User: The target is a CRISPR-associated protein Cas6 C-terminal domain-containing protein from Pseudomonadota.

Target sequence: MQALTLLAQQCDLLKLRIYIQFKQSTVLPAFKGSMLHGWLGHAVKHIDERAFFALYGEHDNQQPKPYIICPNEDHKTHWQAKEVYYFDIVLIGQITQLAPTVFKALEYGQKLGFGSQKTPFSLISVSSLLPGKIKAGIHITSLLDWLTISPDAFEQRELAVNFITPVRLKFHGKILQNQAPNLPLLLKQISRRFSQLCQFWVCDEPELLRALYQELPVLGEHEQSDHIYFENWERFSLKEQRQLPFGGLKGQVSYYGEIAQALPWLQIGEQLSIGGKTTFGLGKYQLIE

Starting minibinder: MSRQIDVPARVTKNDDGTVTIEALDSRKPEFDKTYPADSDYAQFAEKIPEGESARFPLPLFRD

Co-folded model of the target and the binder:
């Protein structure tokens, strides 16, 4: 785990929690990730076109976006004046340096408003989520601060993964639909995402990135209990002028057995999300004790 | 390892400027706490009139 620790220590992580209050009644889409993504993009572009290019621009087909937008999951569509809504924005690696610009964009975004009605809102709080607490303002951590470094000391024999938003994992060119990923596949997906984010947004050290891949554990005997379903739906893309698939795996999978070495990797994926469309909030999961 | 959960909370702005937070769904009174007016949690009551309460989701953290 030497490469994992070194990369996680260098991987800056900013988890902003944003609370807003509506100024008037409104109707919003049940899935708010697309709305938030477009709204933030417009706001950032207004404040700083270079920041917009860094966050939203197409640099390389394989370059991961260094941010995640996490809408809340209440699916509520009808909102009254003075109701409070919250969502998260995660910035990863070097892009955390844009935090002041993102804050200005959030302030400007009050005028832009949400949804098709462009409903104005008041920004009531911008806070940072830290391990075990919430703190007002901008507070950057490292990814390492979120990890359990010595999994062997905990003798972990059971881990549950709850897929909170649709998780879209490619396996043999297709989106996995029939069952939860087996644990080795899940760890490979996490490793790929972490390695790609590190390469482009943390440090491009080929020997360290190769060592990270070699640190993937060979797990002992284990079983899984699968309570996963596929939530099938689409979203209209203004960029591509057509409906795009947004469906993915949801529900819970539990892994039992000789799996303690998986814990720090699963914690990485919990913080970074996995699979496709993470910029819209897909691929979010939570570990359950 | 701390676990964040987001639960409905009653946020009260007290007359002395302190802020009282009460977790509504957790059934865990250890999360019920009064914070100083200059605390990080006071930000959540900024728009609440003194002596009044509002409900909205807040993070709670399990050990």
């Amino acid at each position: 785990m030497q490469a994992l620790t070194l990369l996680a220590q260098q991987c800056d992580l900013l988890k902003l929690r944003i609370y807003i209050q509506f100024k008037q009644s409104t109707v919003l889409p049940a899935f708010k990730g697309s709305m938030l993504h477009g709204w933030l993009g417009h706001a950032v572009k207004h404040i700083d076109e270079r920041a917009f290019f860094a966050l939203y621009g197409e640099h390389d087909n394989q370059q991961p976006k260094p941010y995640i937008i996490c809408p809340n999951e209440d699916h509520k569509t009808h909102w009254q004046a003075k109701e409070v809504y919250y969502f998260d924005i995660v910035l990863i690696g070097q892009i955390t340096q844009l935090a002041p610009t993102v804050f200005k964009a959030l302030e400007y975004g009050q005028k832009l408003g949400f949804g098709s009605q462009k409903t104005p809102f008041s920004l009531i709080s911008v806070s940072s989520l830290l391990p075990g607490k919430i703190k007002a303002g901008i507070h950057i951590t490292s990814l390492l601060d979120w990890l359990t470094i010595s999994p062997d000391a905990f003798e972990q024999r059971e881990l549950a993964v709850n897929f909170i938003t649709p998780v879209r994992l490619k396996f043999h060119g297709k989106i996995l639909q029939n069952q939860a990923p087996n644990l080795p596949l899940l760890l490979k997906q996490i490793s790929r995402r972490f390695s790609q984010l590190c390469q482009f947004w943390v440090c491009d050290e080929p020997e360290l990135l190769r060592a990270l891949y070699q640190e993937l554990p060979v797990l002992g005997e284990h079983e899984q209990s699968d309570h996963i379903y596929f939530e099938n739906w689409e979203r209209f893309s203004l960029k591509e002028q057509r409906q795009l698939p947004f469906g993915g795996l949801k529900g819970q999978v539990s892994y039992y057995g000789e799996i303690a070495q998986a814990l720090p990797w699963l914690q990485i994926g919990e913080q970074l999300s996995i699979g496709g469309k993470t910029t819209f909030g897909l691929g979010k999961y939570q570990l359950i004790e | 390892m701390s676990r964040q959960i987001d639960v409905p909370a009653r946020v009260t702005k007290n007359d002395d400027g302190t802020v009282t937070i009460e977790a509504l769904d957790s059934r865990k009174p250890e999360f019920d706490k009064t914070y100083p007016a200059d605390s990080d949690y006071a930000q959540f009551a900024e728009k609440i009139p003194e002596g009044e309460s509002a409900r909205f989701p807040l993070p709670l953290f399990r050990d």

Model: All structures and binding changes here are computed, not measured, and reflect how a structure prediction model judges each variant's interface.

User: What does P to T at binder position 57 do?

Model: Computed binding goes up sharply. Both residues hydrogen-bond through their backbone to target Y19 and rest against target Y86. Threonine suits a strand better than proline, which may settle this binder strand against the target. Nearby, binder K47 gains a hydrogen bond to the target's L123 backbone, and binder F56 reaches target I124. This mutant becomes the parent.

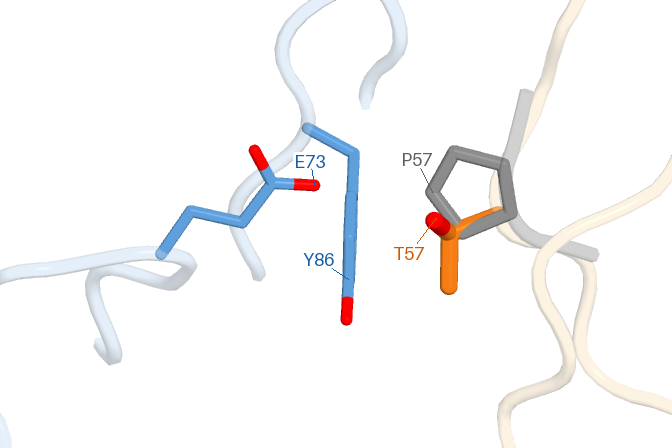
P to T at position 57 near target E73 and Y86, with the old side chain gray, the new one orange and target residues blue. Here and below, any dashes link polar atoms that lie close in one sampled model; the text goes by what most predictions agree on, which may be fewer bonds.

User: What about K to R at 47, F to M at 56 and F to W at 61?

Model: This mutant ranks far lower, and the parent stays. In the parent, loop residue K47 bonds to the target's L123 backbone, strand residue F56 lies against target Y19, V84 and I124, and loop residue F61 covers target G132 and K133. The mutant has no reliable placement, so its contacts cannot identify a culprit.

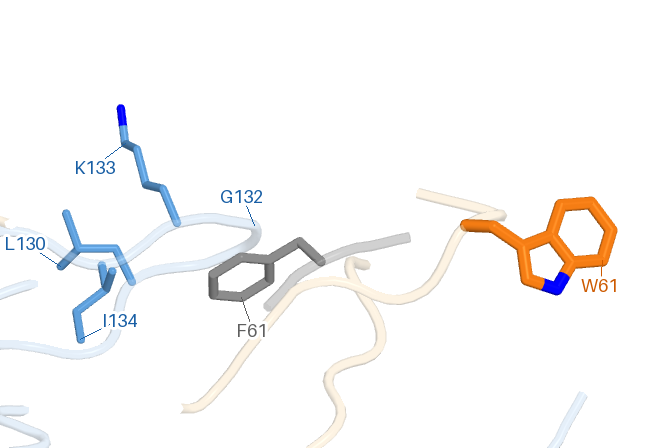
F to W at position 61, overlaid on the parent's pose, with target L130, G132, K133 and I134.

User: And D to E at position 6, in the first strand?

Model: It is predicted to diminish binding greatly, so it is dropped. Glutamate keeps the salt bridge to target R17 and adds a hydrogen bond to target Y86, while binder R3 gains a salt bridge to target E289. The longer side chain also approaches the negative target D88. Repulsion could contribute, but the contacts do not clearly explain so large a fall.

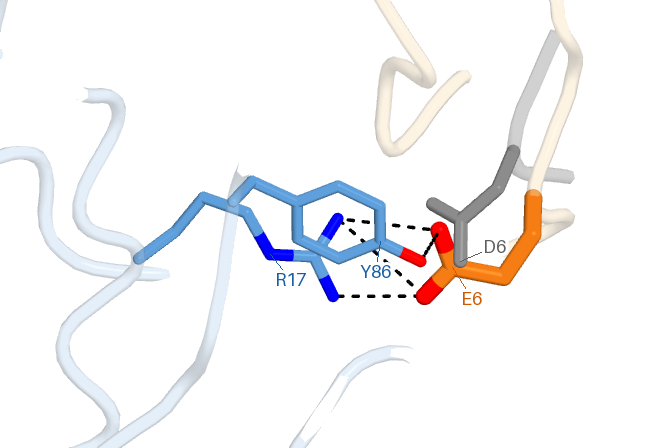
D to E at position 6, beside target R17 and Y86.

User: How does L to V at position 58 fare?

Model: The mutant is expected to be a much weaker binder and is set aside. Leucine leans on target Y19 from the fourth strand, whereas the shorter valine only grazes it. Binder R3 also loses its salt bridge to target E270, so the cost may extend beyond local packing.

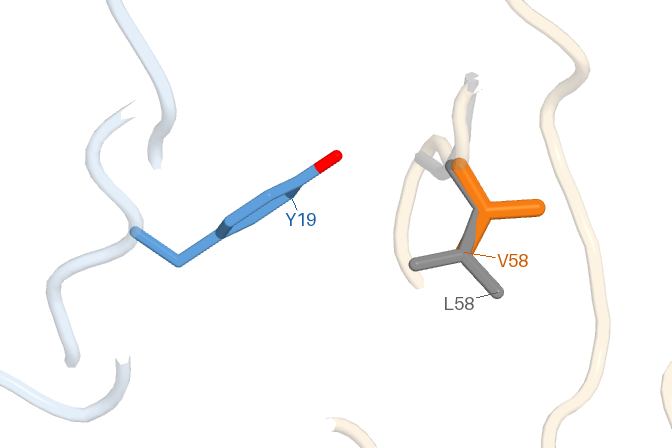
L to V at position 58, next to target Y19.

User: Suppose we change Q to M at 4, R to I at 55 and F to W at 61.

Model: Together they are predicted to boost binding, and all three enter the parent. The partners hardly change: loop position 4 stays on target L129, strand position 55 skims target V84, and position 61 covers target G132 and K133. Methionine's nonpolar chain and tryptophan's broader ring may suit these surfaces, but no single mutation can be credited.

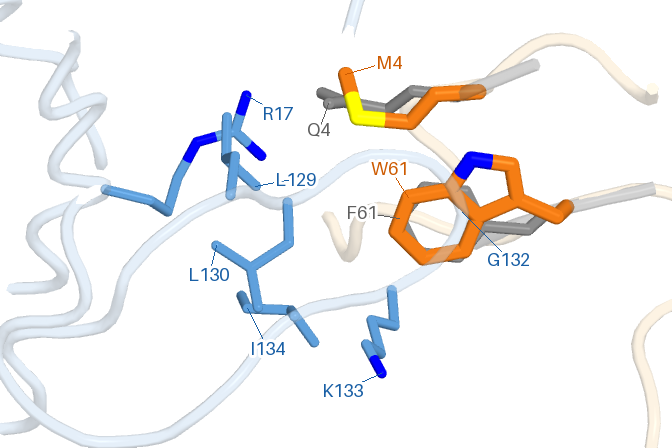
F to W at position 61 and Q to M at position 4, with target residues including L129, G132, K133 and I134.

User: What happens with Y to I at 41, K to R at 47 and F to M at 56?

Model: Computed binding goes down, and the parent stands. On the helix, Y41 sits against target I134, which isoleucine scarcely reaches. M56 keeps target V84 but gives up Y19 and I124, and binder D40 loses its hydrogen bond to the target's A136 backbone. There are gains: R47 engages target L123 and I124, which lysine only brushes in this parent, and binder F44 reaches I134. Losing the aromatic packing plausibly outweighs them.

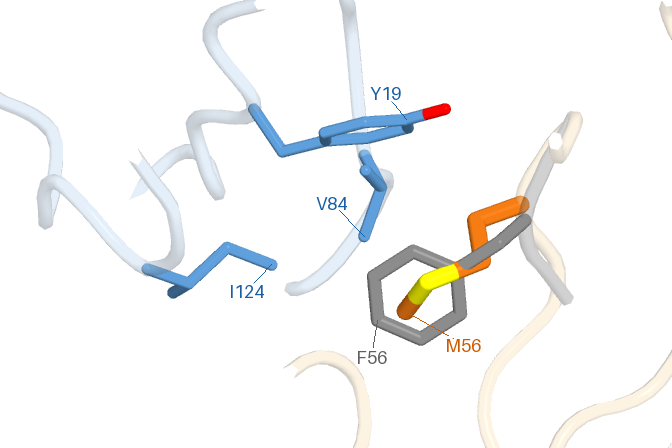
F to M at position 56, with target Y19, V84 and I124.

User: How about D to L at 6, D to Y at 40 and T to Q at 57?

Model: That combination is predicted to be very harmful and is discarded. It yields no trustworthy pose, so any reason is inferred from the parent. Leucine cannot replace the salt bridge to target R17, tyrosine adds bulk where helix residue D40 meets target K135 and A136, and glutamine changes the strand residue lying on target Y86.

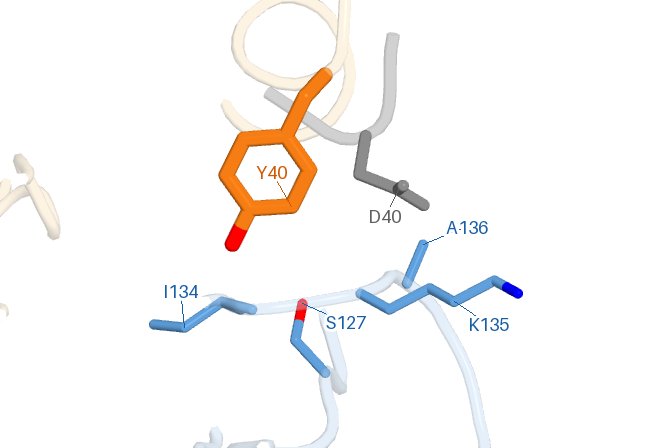
D to Y at position 40, with target S127, I134, K135 and A136.

User: And D to R at 6, D to K at 40 and L to Y at 58?

Model: The mutant ranks far below the parent, which is kept. Its position on the target is uncertain. Judging from the parent, the charge reversals would put positive side chains beside target R17 and K135, while tyrosine could crowd target Y19. Any of these might be responsible.

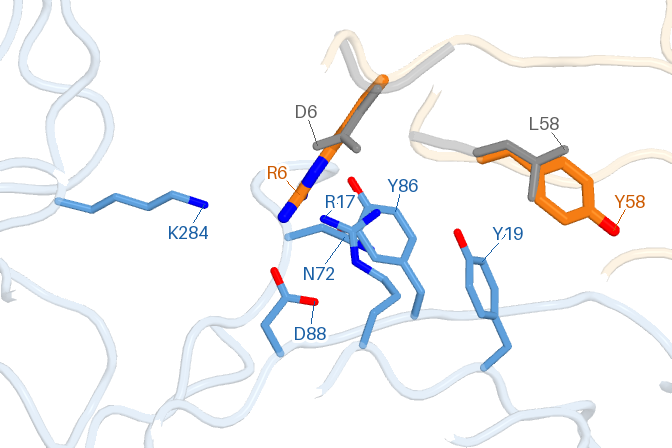
D to R at position 6 and L to Y at position 58, overlaid on the parent's pose, with target residues including R17, Y19, Y86 and D88.

User: What does S to P at position 26 do?

Model: It is predicted to be harmless, with no real gain, so serine stays. Neither residue makes lasting contact with the target, and this loop apparently tolerates the stiffer proline.

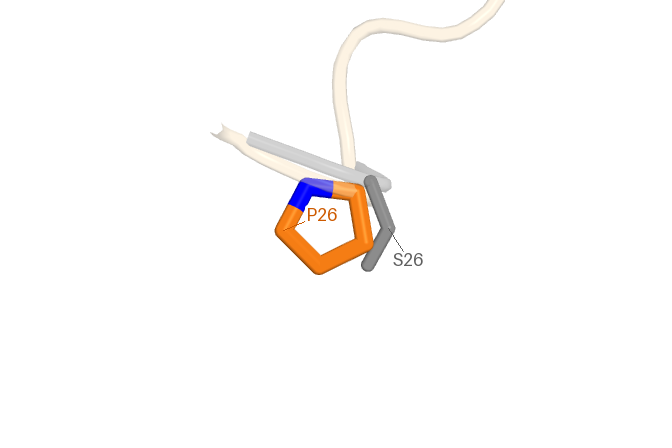
S to P at position 26, with no target residue close enough to draw.

User: What about M to D at 4, D to E at 6 and Y to I at 41?

Model: Computed binding drops steeply, and none is kept. No dependable pose emerges. Aspartate would put a charge against the nonpolar target L129, glutamate lengthens the partner of target R17, and isoleucine removes the ring on target I134. Their effects cannot be separated.

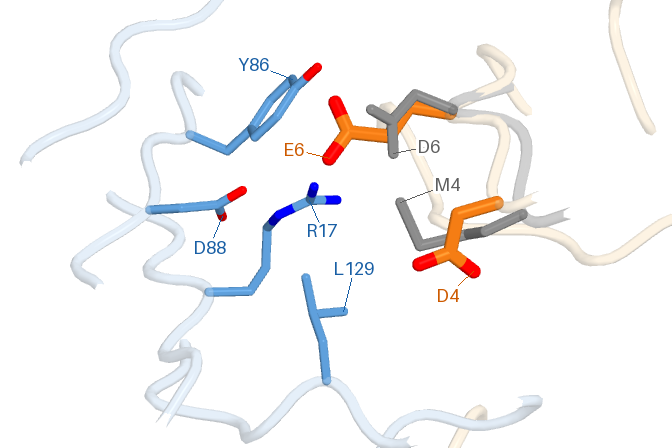
D to E at position 6 and M to D at position 4, overlaid on the parent's pose, with target R17, Y86, D88 and L129.

User: Take D to E at 6, D to N at 32 and F to M at 44.

Model: This mutant is expected to be a stronger binder and becomes the parent. E6 keeps the salt bridge to target R17 and rests on Y86, though still close to D88. Loop position 32 has no stable target contact either way. On the helix, M44 retains target Y19 and trades S125 for I134. Binder Q43 loses its hydrogen bonds to target S125 and S127, and binder L58 leaves Y19, so those contacts seem dispensable here. The contacts do not explain why E6 is accepted now after faring so poorly alone.

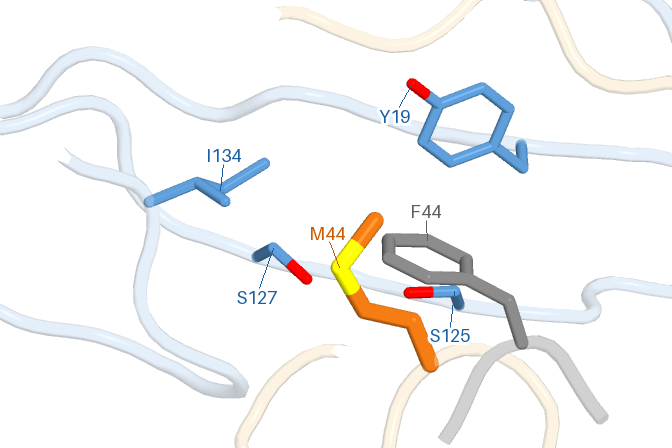
F to M at position 44, with target Y19, S125, S127 and I134.

User: What if we reverse one, M to F at position 44?

Model: Computed binding is essentially unchanged, and M44 stays. Phenylalanine touches target Y19 and S125 instead of Y19 and I134. Binder Q43 returns to target S125 and S127, and binder L58 to Y19. Either hydrophobic residue seems to serve, suggesting that the preceding gain comes from E6, N32 or both.

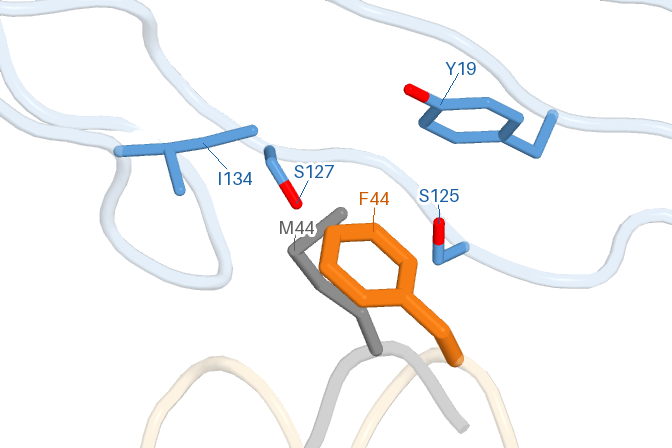
M to F at position 44, with target Y19, S125, S127 and I134.

User: And M to Q at 4, D to T at 40 and K to W at 47?

Model: It ranks about level with the parent, which remains. Like methionine, Q4 touches target L129 and makes a backbone hydrogen bond to target Q286. T40 stays against target K135 but bonds to the backbone of I134 instead of A136. W47 gives up the bond to target L123 and spreads over Q21, V84 and I124, while binder F56 loses I124. Binder E6 is also no longer close to target D88. These positions may be tolerant, or gains and losses may cancel.

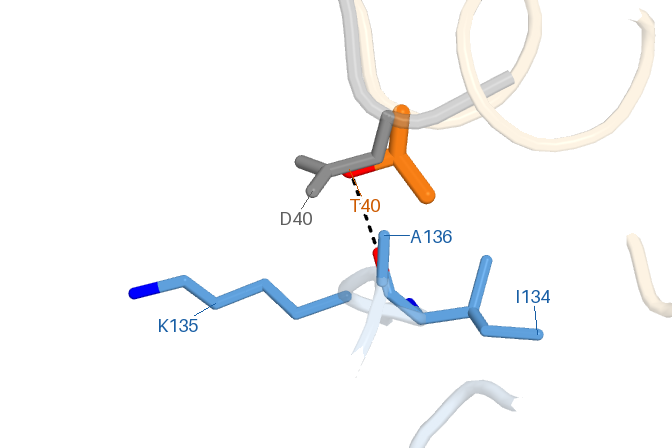
D to T at position 40, with target I134, K135 and A136.

User: How do I to M at 55, F to M at 56 and W to L at 61 fare?

Model: They are predicted to diminish binding and are not adopted. Position 55 still only skims target V84. M56 holds target Y19 but loses V84 and I124, and L61 keeps target G132 but loses K133 and I134. Binder R3 and M4 let go of target Q286, and binder E6 leaves Y86. New contacts from binder M1 to target E289 and binder M4 to G132 apparently cannot make up for the missing rings.

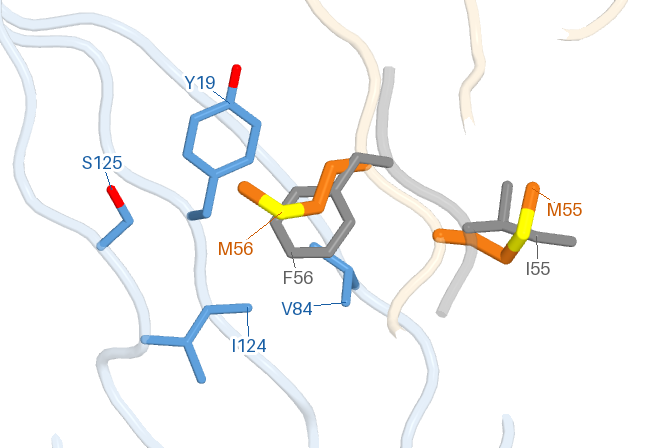
F to M at position 56 and I to M at position 55, with target Y19, V84, I124 and S125.

User: Which design is best overall, and what does this target want?

Model: The current parent ranks highest, far above the start, with a confidently predicted interface. It carries M4, E6, N32, M44, I55, T57 and W61.

Final sequence: MSRMIEVPARVTKNDDGTVTIEALDSRKPEFNKTYPADSDYAQMAEKIPEGESAIFTLPLWRD

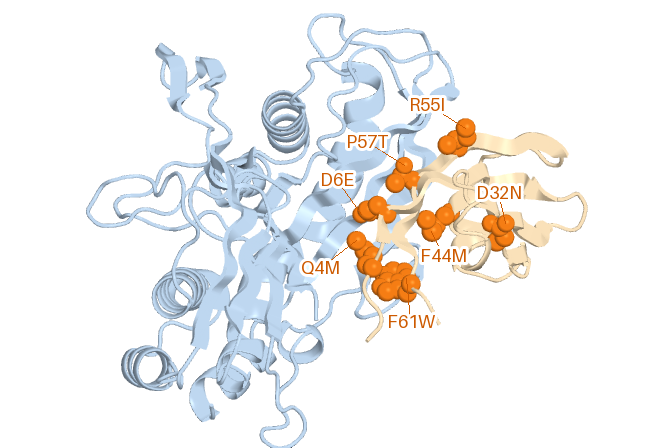
The final complex, with the target pale blue, the binder pale orange and side chains that differ from the start as orange spheres.

The predictions favor a binder strand hydrogen-bonded to target Y19, with threonine rather than proline at binder position 57, the clearest single gain. They also favor broad nonpolar coverage: binder F56 on target Y19, V84 and I124, methionine or phenylalanine at 44 on Y19, Y41 and P59 on I134, and W61 along G132 to I134. Replacing the rings at 41, 56 or 61 with nonaromatic residues always ranks lower, though only in combinations.

Target R17 appears to want an acid at binder position 6, with the choice of aspartate or glutamate depending on the rest of the binder. Position 4 accepts methionine or glutamine against target L129, and position 40 accepts a small polar residue that can bond to the target's backbone. The predictions argue against valine at 58 and, less certainly, against a charge at 4, a nonacidic residue at 6, or lysine or tyrosine at 40.